The target is a NUDIX domain-containing protein from Niallia taxi.

Target sequence: MNEVFGEKVTNSHYCYRKDVYAVTLLEGKVMTVLNSHGHYFLPGGGVEVGESNLDCLAREVLEETGYTLEKAKYIGNASNYFTSLKNNPIHNDGYFYLTSIGECVQNPMETEYCMEWVDVKKSLSLLIHSHHVWAVKKAALKNL

Starting nanobody, numbered sequentially along the chain: EVQLVESGGGLVQAGGSLRLSCVASGIDFEEFSFAWYRQPPGNERDWVATILAKTTYYADSVKGRFTVSRDNAKNTLYLQMNSLEPEDTATYYCWDSNSKIWGQGTLVTVSS

Co-folded model of the target and the binder:
Amino acid sequence: MNEVFGEKVTNSHYCYRKDVYAVTLLEGKVMTVLNSHGHYFLPGGGVEVGESNLDCLAREVLEETGYTLEKAKYIGNASNYFTSLKNNPIHNDGYFYLTSIGECVQNPMETEYCMEWVDVKKSLSLLIHSHHVWAVKKAALKNL
Amino acid sequence: EVQLVESGGGLVQAGGSLRLSCVASGIDFEEFSFAWYRQPPGNERDWVATILAKTTYYADSVKGRFTVSRDNAKNTLYLQMNSLEPEDTATYYCWDSNSKIWGQGTLVTVSS
């Protein structure tokens, strides 16, 4: 079922983006990435040409965290309507996966992001996007 | 029940090529990764390569020389090893991330 978050502003032209995101849980923590503006996100990003959702997820997790992806089980779809840092109205159509990571095989490629393990309960207030919060709740606290 | 059976090891001269196979039964390839590890004589087991769906990952020491792949119709994982070096001498194991099961291993010996 598609969950919808954020408030769609009437008469705005929203830029559609299909993104995939990883919910990686380990010992009461969730894997996040922190950008240069202090915002917390789930690892993930937009699907490239010729790329499946799963291959995109594996690529984004590797680029952002340096880890291989061992498992990715689809857990749901949720959209978020927001205004980007560049002042663009965005419709983020997120596909969320419960994931396991394997080997750390490189340094993250993105120097502006920092991977961080965050206590699951704390992540619910730290993650900037509502559909990311929704996904963590669905994966970890399933009765919420 | 999950079983993993490696094959294709042997003696090969430096610069040569070899293809290893890992026949897997009782496996669902869609959601889980499979990996190749190797154990050089007298050393610990080292990671070599991983495949999840179409995405592949390689250790720096084998990047550009080794290719991991799979054939879903045959439930078989492959490791194509090119430009082999004496340092590649090891027992090679396949590993299934879902079951956490190792195969029995296949010995590769690279002579100079």
């Amino acid at each position: 079922m598609n969950e919808v978050f954020g408030e769609k502003v009437t008469n705005s032209h929203y830029c559609y983006r299909k993104d995939v995101y990883a919910v990686t849980l380990l010992e009461g923590k969730v894997m996040t990435v922190l950008n240069s503006h202090g915002h917390y996100f789930l690892p993930g990003g937009g699907v490239e040409v010729g790329e499946s959702n799963l291959d995109c997820l594996a690529r984004e997790v590797l680029e952002e965290t340096g880890y291989t992806l061992e498992k990715a089980k689809y857990i749901g779809n949720a959209s978020n309507y927001f205004t980007s840092l560049k002042n663009n109205p965005i419709h983020n159509d997120g596909y969320f996966y419960l994931t396991s990571i394997g080997e750390c095989v490189q340094n993250p490629m993105e120097t502006e992001y920092c991977m961080e393990w965050v206590d699951v309960k704390k992540s619910l207030s730290l993650l900037i996007h509502s559909h990311h919060v929704w996904a963590v709740k669905k994966a970890a606290l399933k009765n919420l | 029940e999950v079983q993993l059976v490696e094959s294709g090891g042997g003696l090969v001269q430096a610069g040569g090529s070899l293809r290893l196979s890992c026949v897997a039964s009782g496996i669902d390839f869609e959601e889980f990764s499979f990996a190749w590890y190797r154990q050089p004589p007298g050393n610990e087991r080292d990671w070599v390569a991983t495949i999840l769906a179409k995405t592949t990952y390689y250790a720096d020491s084998v990047k550009g020389r080794f290719t991991v792949s799979r054939d879903n119709a045959k439930n078989t994982l492959y490791l194509q090893m090119n430009s082999l070096e004496p340092e590649d001498t090891a027992t090679y194991y396949c590993w299934d991330s879902n079951s956490k099961i190792w195969g029995q291993g296949t010995l590769v010996t690279v002579s100079s």

All structures and outcomes described here are computed predictions, not experimental measurements.

## Step 1: E31L

E31, in the nanobody's CDR1, forms a backbone-to-backbone hydrogen bond with target A72 and rests against target K73. With leucine in its place, predicted affinity falls. The variant has no reliable pose from which to read contacts. Leucine could make the same backbone bond, so the loss may come from putting a hydrophobic group where an acid lay beside a lysine.

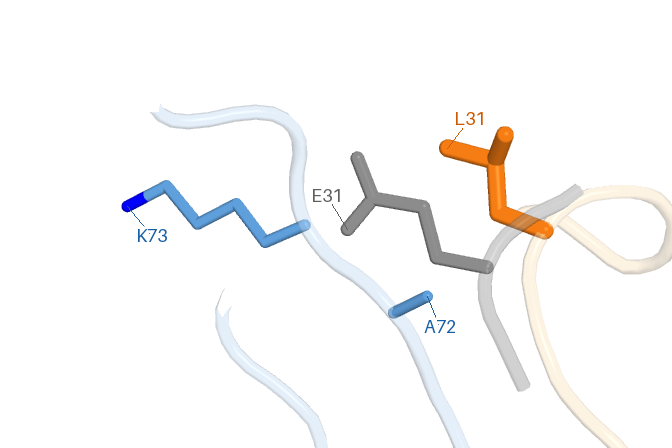
E31L is shown near target A72 and K73, with the old side chain gray, the new one orange and the target's residues blue. In every panel, a dashed line is a polar contact in that particular model; the discussion ignores those that don't recur across predictions.

## Step 2: T55F

Binder T55, in CDR2, faces a target helix, touching A58 and hydrogen bonding to D55 through both backbone and side chain. Changing it to phenylalanine makes the modelled interaction much stronger, and T55F joins the running best.

The backbone bond survives, and the ring extends past A58 to target R59 and L62. Covering this largely nonpolar stretch of helix probably outweighs the loss of the hydroxyl's bond and of a contact between framework W47 and target T68.

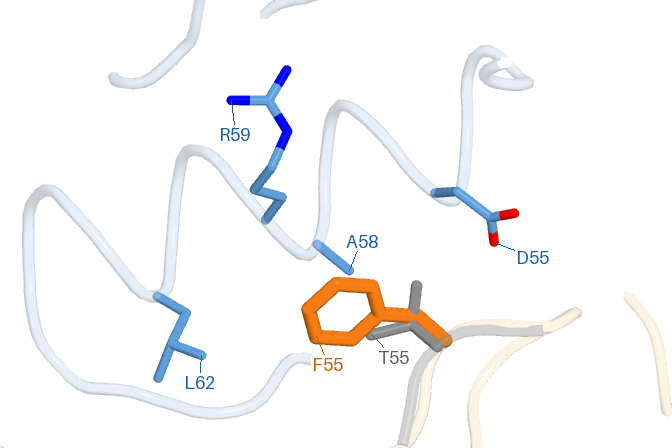
T55F is shown with target D55, A58, R59 and L62.

## Step 3: Y57A

Y57 in CDR2 lies against target L62 and T68 and hydrogen bonds to the backbone of target L69. Predicted affinity decreases sharply when it is cut back to alanine.

The methyl group only grazes L62 and T68 and cannot make the bond. Binder S33 gains a bond to the L69 backbone, and framework Y37 and W47 pick up packing on target E103 and T68, respectively, without making up the difference. Tyrosine seems to suit this spot because it both fills the space between helix and strand and satisfies a backbone polar group.

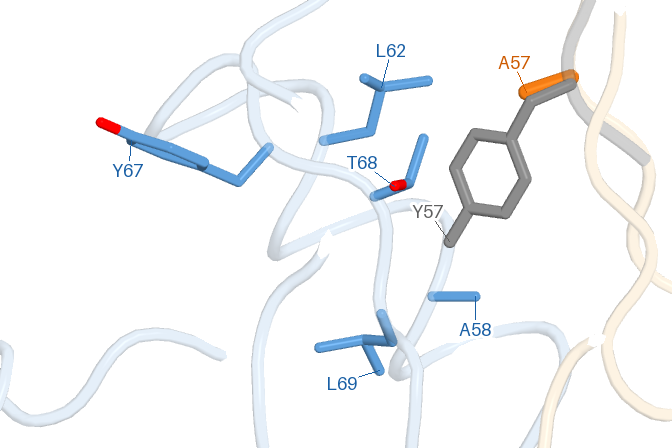
Y57A is shown with target A58, L62, Y67, T68 and L69.

## Step 4: L52F

L52, also in CDR2, touches only target L69. With phenylalanine here, predicted affinity rises, so the running best now carries L52F/T55F.

The ring keeps L69 and adds E70, K71 and A72 along the target strand, plus L54 on the helix, while binder A53 loses its own contact with L54. The likely explanation is that a broad, flat side chain fills a space that leucine left partly empty.

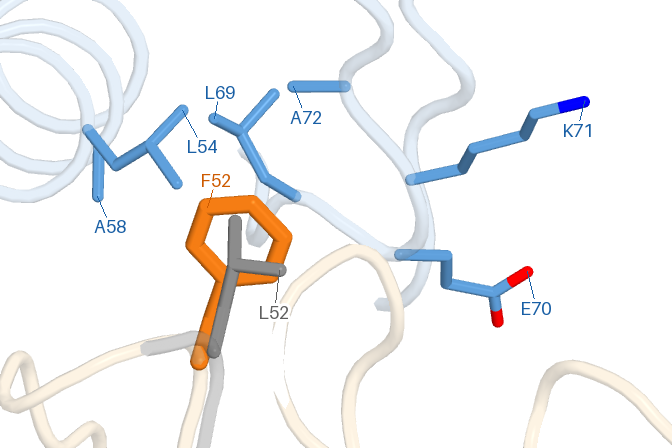
L52F is shown with target L54, A58, L69, E70, K71 and A72.

## Step 5: F32D

The ring of F32 in CDR1 rests on target K71. Substituting aspartate weakens the modelled interaction.

Despite the complementary charge, D32 makes no stable contact with the target. Binder E31 and S33 also lose their backbone bonds to target A72 and E70, although F52 gains target A58. In this version of CDR1, the ring may help hold the loop against the strand.

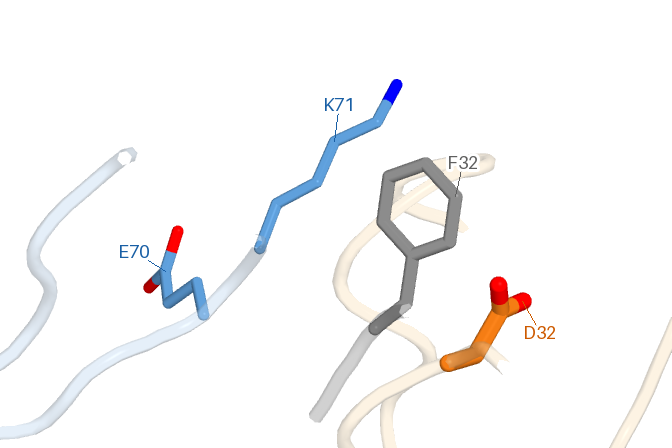
F32D is shown with target E70 and K71.

## Step 6: E31D/F32N/F52L/Y57N

In CDR1, E31 bonds to the backbone of target A72 and F32 touches target K71. In CDR2, F52 spans target L54 and L69 through A72, while Y57 engages target L62, T68 and L69. Replacing them together causes a large fall in predicted affinity.

No dependable pose emerges. The blame cannot be divided, but shrinking residues 52 and 57 removes rings that steps 3 and 4 showed to be valuable.

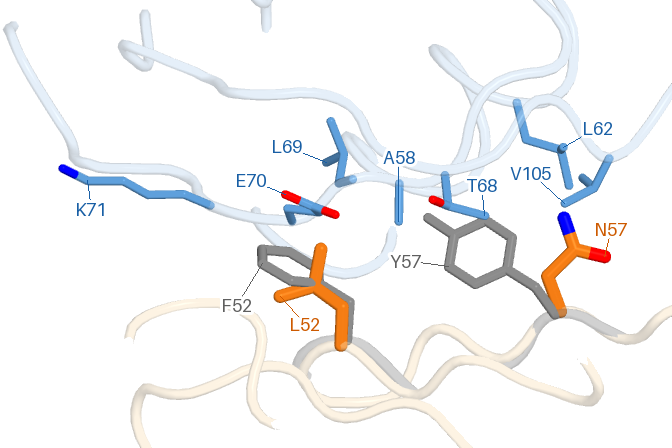
F52L and Y57N are shown with target A58, L62, T68, L69, E70, K71 and V105, with the variant laid onto the earlier design's pose.

## Step 7: F32Y

This substitution adds a hydroxyl to the CDR1 ring that lies on target K71. Predicted affinity is essentially unchanged, and the running best keeps F32. Tyrosine makes the same contact, which suggests that the ring does the work and the hydroxyl finds no useful partner.

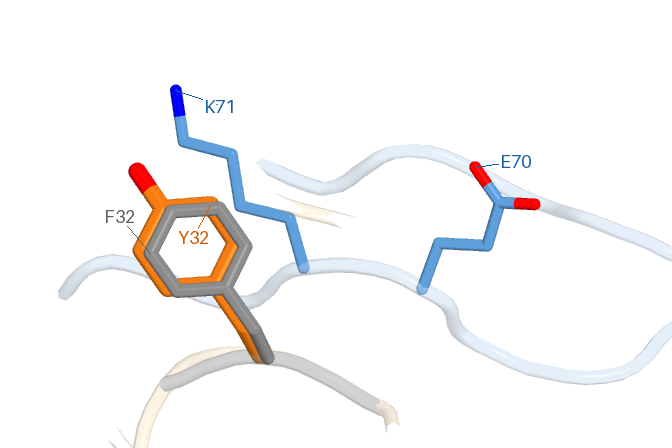
F32Y is shown with target E70 and K71.

## Step 8: S97P

S97 in CDR3 sits against target E70 and hydrogen bonds to its backbone. With proline there, the modelled interaction gets much weaker, and the binder cannot be placed with confidence. Proline has neither a hydroxyl nor an amide hydrogen to donate, and it restricts the backbone, so it may both remove the bond and distort the loop.

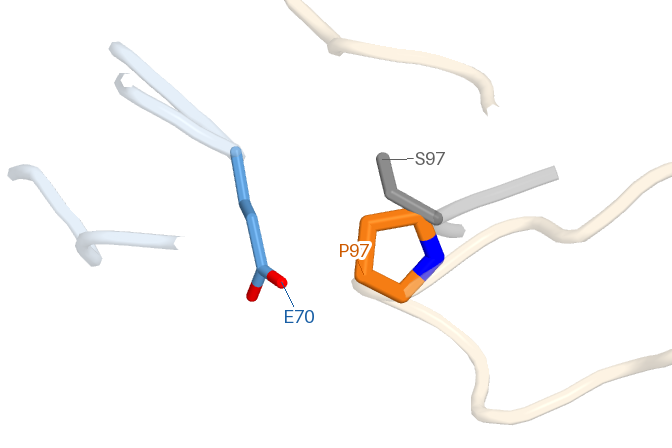
S97P is shown with target E70.

## Step 9: F32H

Here the phenyl ring that contacts target K71 becomes the smaller, more polar ring of histidine. Predicted affinity decreases.

H32 holds no consistent contact. Binder E31 and S33 lose their backbone pairing with the target strand, and S97 loses its bond to target E70. A different bond from S33 to the E70 backbone appears, and binder F52 and A53 gain target A58 and L54, respectively. As in step 5, a change at position 32 appears to unsettle its neighbours, and aromatic character alone does not prevent that.

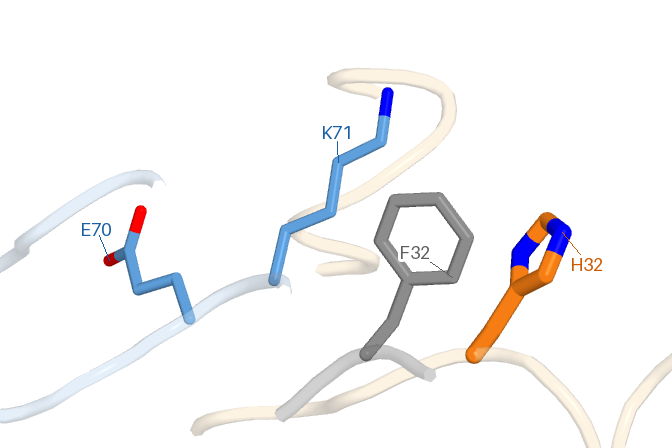
F32H is shown with target E70 and K71.

## Step 10: S33H

S33 in CDR1 pairs its backbone with that of target E70 and packs against the same residue. Predicted affinity falls steeply with histidine, leaving no trustworthy pose. Backbone pairing brings the chains close together, so there is probably too little room for a ring.

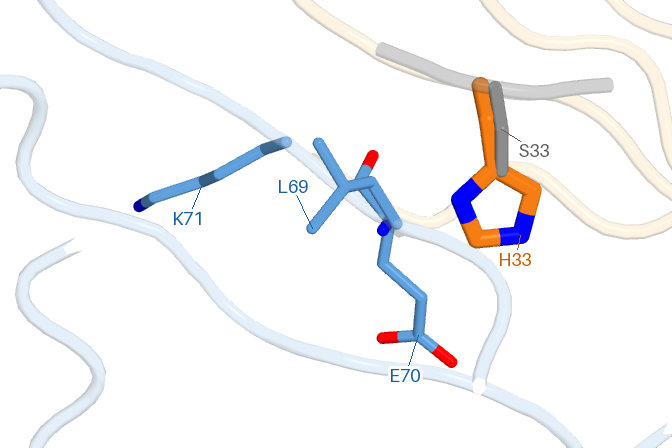
S33H is shown with target L69, E70 and K71.

## Step 11: E30D/F52L/F55H/Y57K

E30 in CDR1 only brushes target L54. The other substitutions replace the CDR2 rings: F52 between the target's helix and strand, F55 on target A58, R59 and L62, and Y57 on target L62, T68 and L69. The modelled interaction becomes far weaker.

The predicted placement is too uncertain to interpret. Making the CDR2 surface smaller and more polar is a plausible cause, though no single substitution can be held responsible.

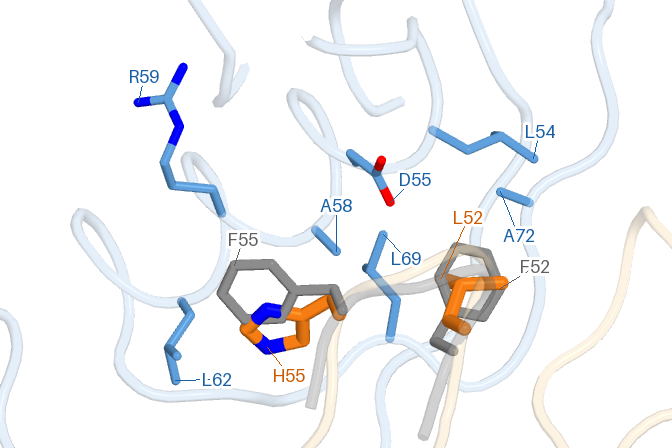
F52L and F55H are shown with target L54, D55, A58, R59, L62, L69 and A72.

## Step 12: E31D/F32D/F34M/N98Q

Binder E31 bonds to the backbone of target A72, and F32 lies on target K71. Neither F34 in CDR1 nor N98 in CDR3 has a stable target contact. With all four replaced, predicted affinity increases, and the whole set enters the running best.

D31 gives up the A72 bond and touches target L54, while D32 packs against K71. M34 makes no lasting contact, and Q98 only skims K71. In CDR2, F52 gains target A58 and A53 regains target L54.

F32D alone lowered predicted affinity, so its effect seems to depend on the accompanying substitutions. CDR1 may settle differently in this combination, but the contacts do not identify the source of the gain.

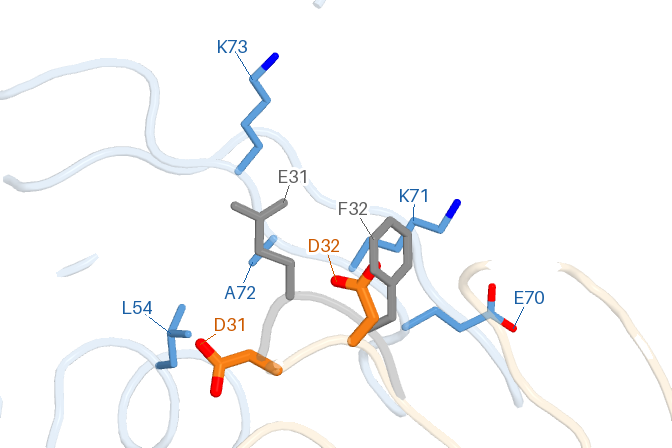
E31D and F32D are shown with target L54, E70, K71, A72 and K73.

## Step 13: F52L

Binder F52 now touches target L54, A58 and L69 through A72. Returning it to leucine lowers predicted affinity greatly.

Only the L69 contact remains. Binder D31 and D32 come away from target L54 and K71, and F55 loses its backbone bond to target D55, while S33 gains a bond to the target E70 backbone. These wider losses suggest that the ring helps seat both CDR1 and CDR2.

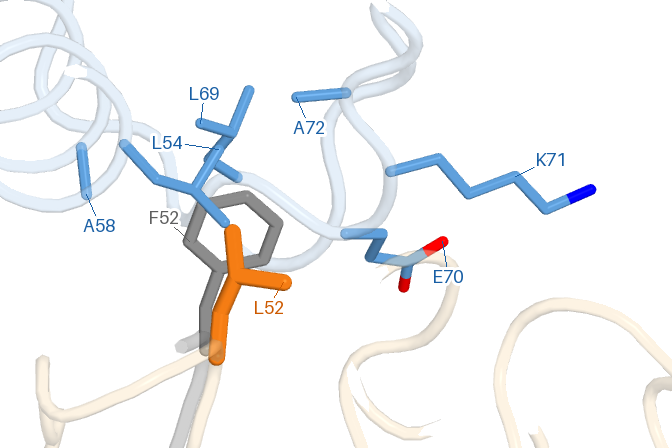
F52L is shown with target L54, A58, L69, E70, K71 and A72.

## Step 14: K54Y

Binder K54, in CDR2, uses its backbone to hydrogen bond to target D55. With tyrosine, the modelled interaction gets weaker. The bond persists and the ring adds no contact, so the contacts do not explain the result. Losing a positive charge near the aspartate is one possibility.

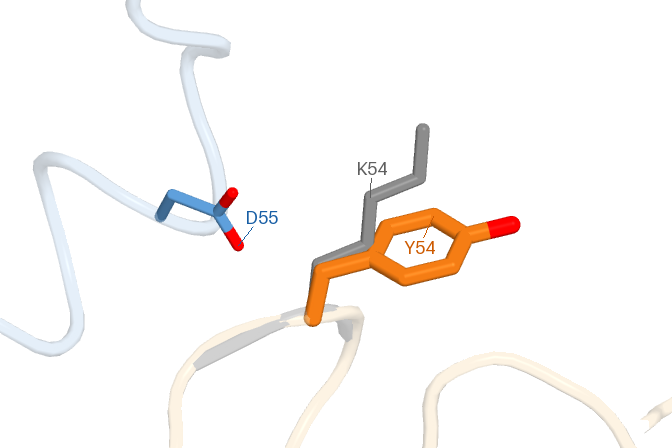
K54Y is shown with target D55.

## Step 15: F52M

Methionine replaces the CDR2 ring that bridges the target's helix at L54 and A58 and its strand from L69 to A72. Predicted affinity falls.

M52 reaches L69, K71 and A72 but misses E70 and the helix. Binder D31 also loses target L54, and S33 adds a bond to the E70 backbone. Methionine covers more than leucine and costs less, consistent with a site that rewards nonpolar breadth.

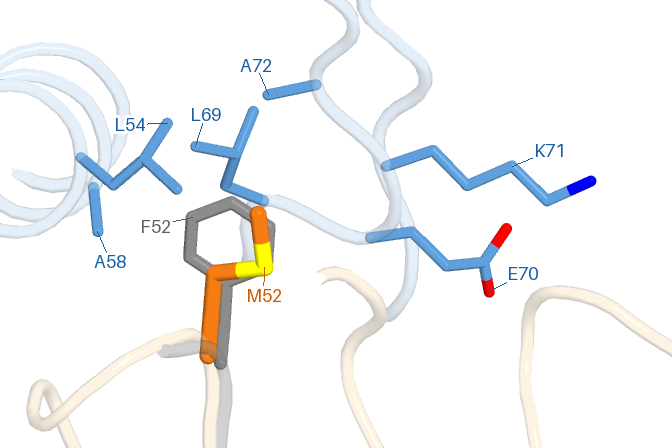
F52M is shown with target L54, A58, L69, E70, K71 and A72.

## Step 16: F52Y/F55N/Y57N/S97R

Binder F52 bridges the target's helix and strand, F55 covers the helix, Y57 bonds to the target L69 backbone, and S97 bonds to that of target E70. Changing them together brings a large decrease in predicted affinity.

The nanobody is modelled at a different site. Y52 meets target H39, I128 and H129, and N55 meets target F82 and T83. N57 bonds to target S130, while R97 contacts target S125, L126 and I128. The move probably reflects the loss of the original anchors and is weak evidence for a useful second site.

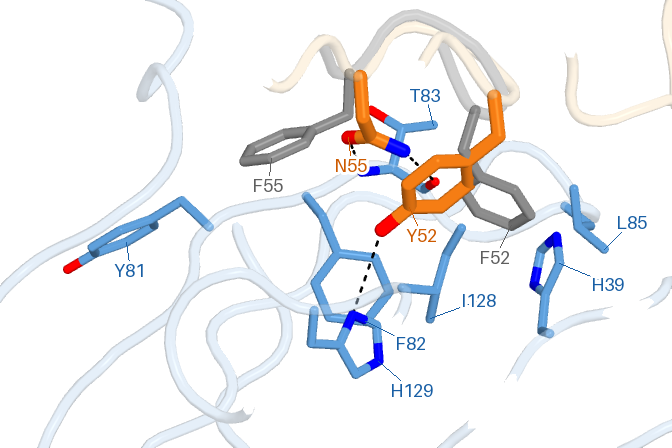
F52Y and F55N are shown with target H39, Y81, F82, T83, L85, I128 and H129, with the old binder laid onto the new pose.

## Step 17: Y57W

Tryptophan takes the place of the CDR2 tyrosine that packs against target L62 and T68 and bonds to the L69 backbone. The modelled interaction weakens greatly, with no well-defined pose. The indole is bulkier and carries its hydrogen bond donor elsewhere. Together with Y57A, this suggests a need for tyrosine's particular shape and hydroxyl.

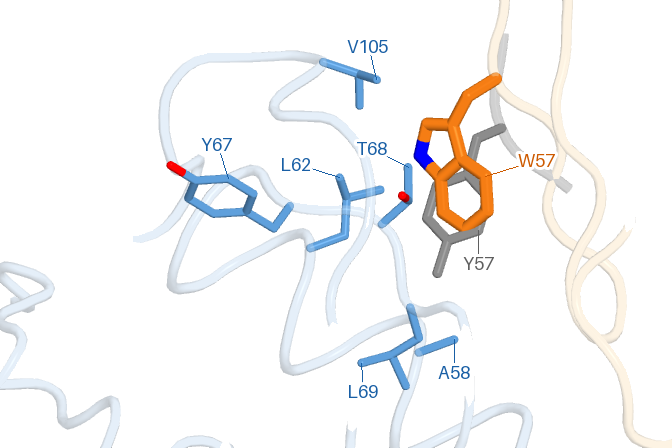
Y57W is shown with target A58, L62, Y67, T68, L69 and V105.

## The resulting design

The best design is the one from step 12, carrying E31D/F32D/F34M/L52F/T55F/N98Q. Its predicted affinity is far higher than the starting nanobody's, and its interface is modelled with confidence.

Final sequence: EVQLVESGGGLVQAGGSLRLSCVASGIDFEDDSMAWYRQPPGNERDWVATIFAKFTYYADSVKGRFTVSRDNAKNTLYLQMNSLEPEDTATYYCWDSQSKIWGQGTLVTVSS

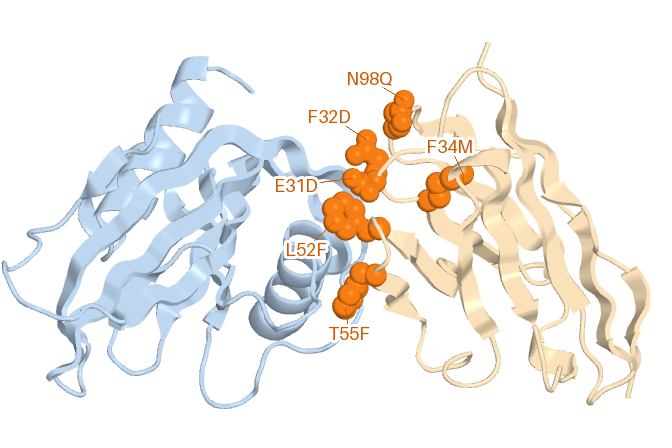
The whole final complex is shown with the target pale blue, the binder pale orange and the side chains that differ from the start as orange spheres.

## What this target wants

The predictions favor a binder that covers the target helix from L54 to L62 and the neighbouring strand from T68 to A72 with aromatic side chains. In CDR2, that means phenylalanine at 52 to bridge helix and strand, phenylalanine at 55 to lie along the helix, and tyrosine at 57 to pack and bond to the strand's backbone. Lysine is preferred over tyrosine at binder position 54.

Around target E70, they favor small polar residues, with binder S33 and S97 bonding to its backbone. Binder W95 also packs against E70, and framework Y37 and W47 meet target E103, with W47 reaching V105, but these positions were not varied.

CDR1 depends on context. The best design has aspartates at 31 and 32, which are best kept together with M34 and Q98. Without those accompanying substitutions, position 32 does better with phenylalanine or tyrosine than with aspartate or histidine.

The predictions argue against leucine at 31, histidine at 33, leucine or methionine at 52, alanine or tryptophan at 57, proline at 97, and replacing several CDR2 rings at once with smaller or more polar residues.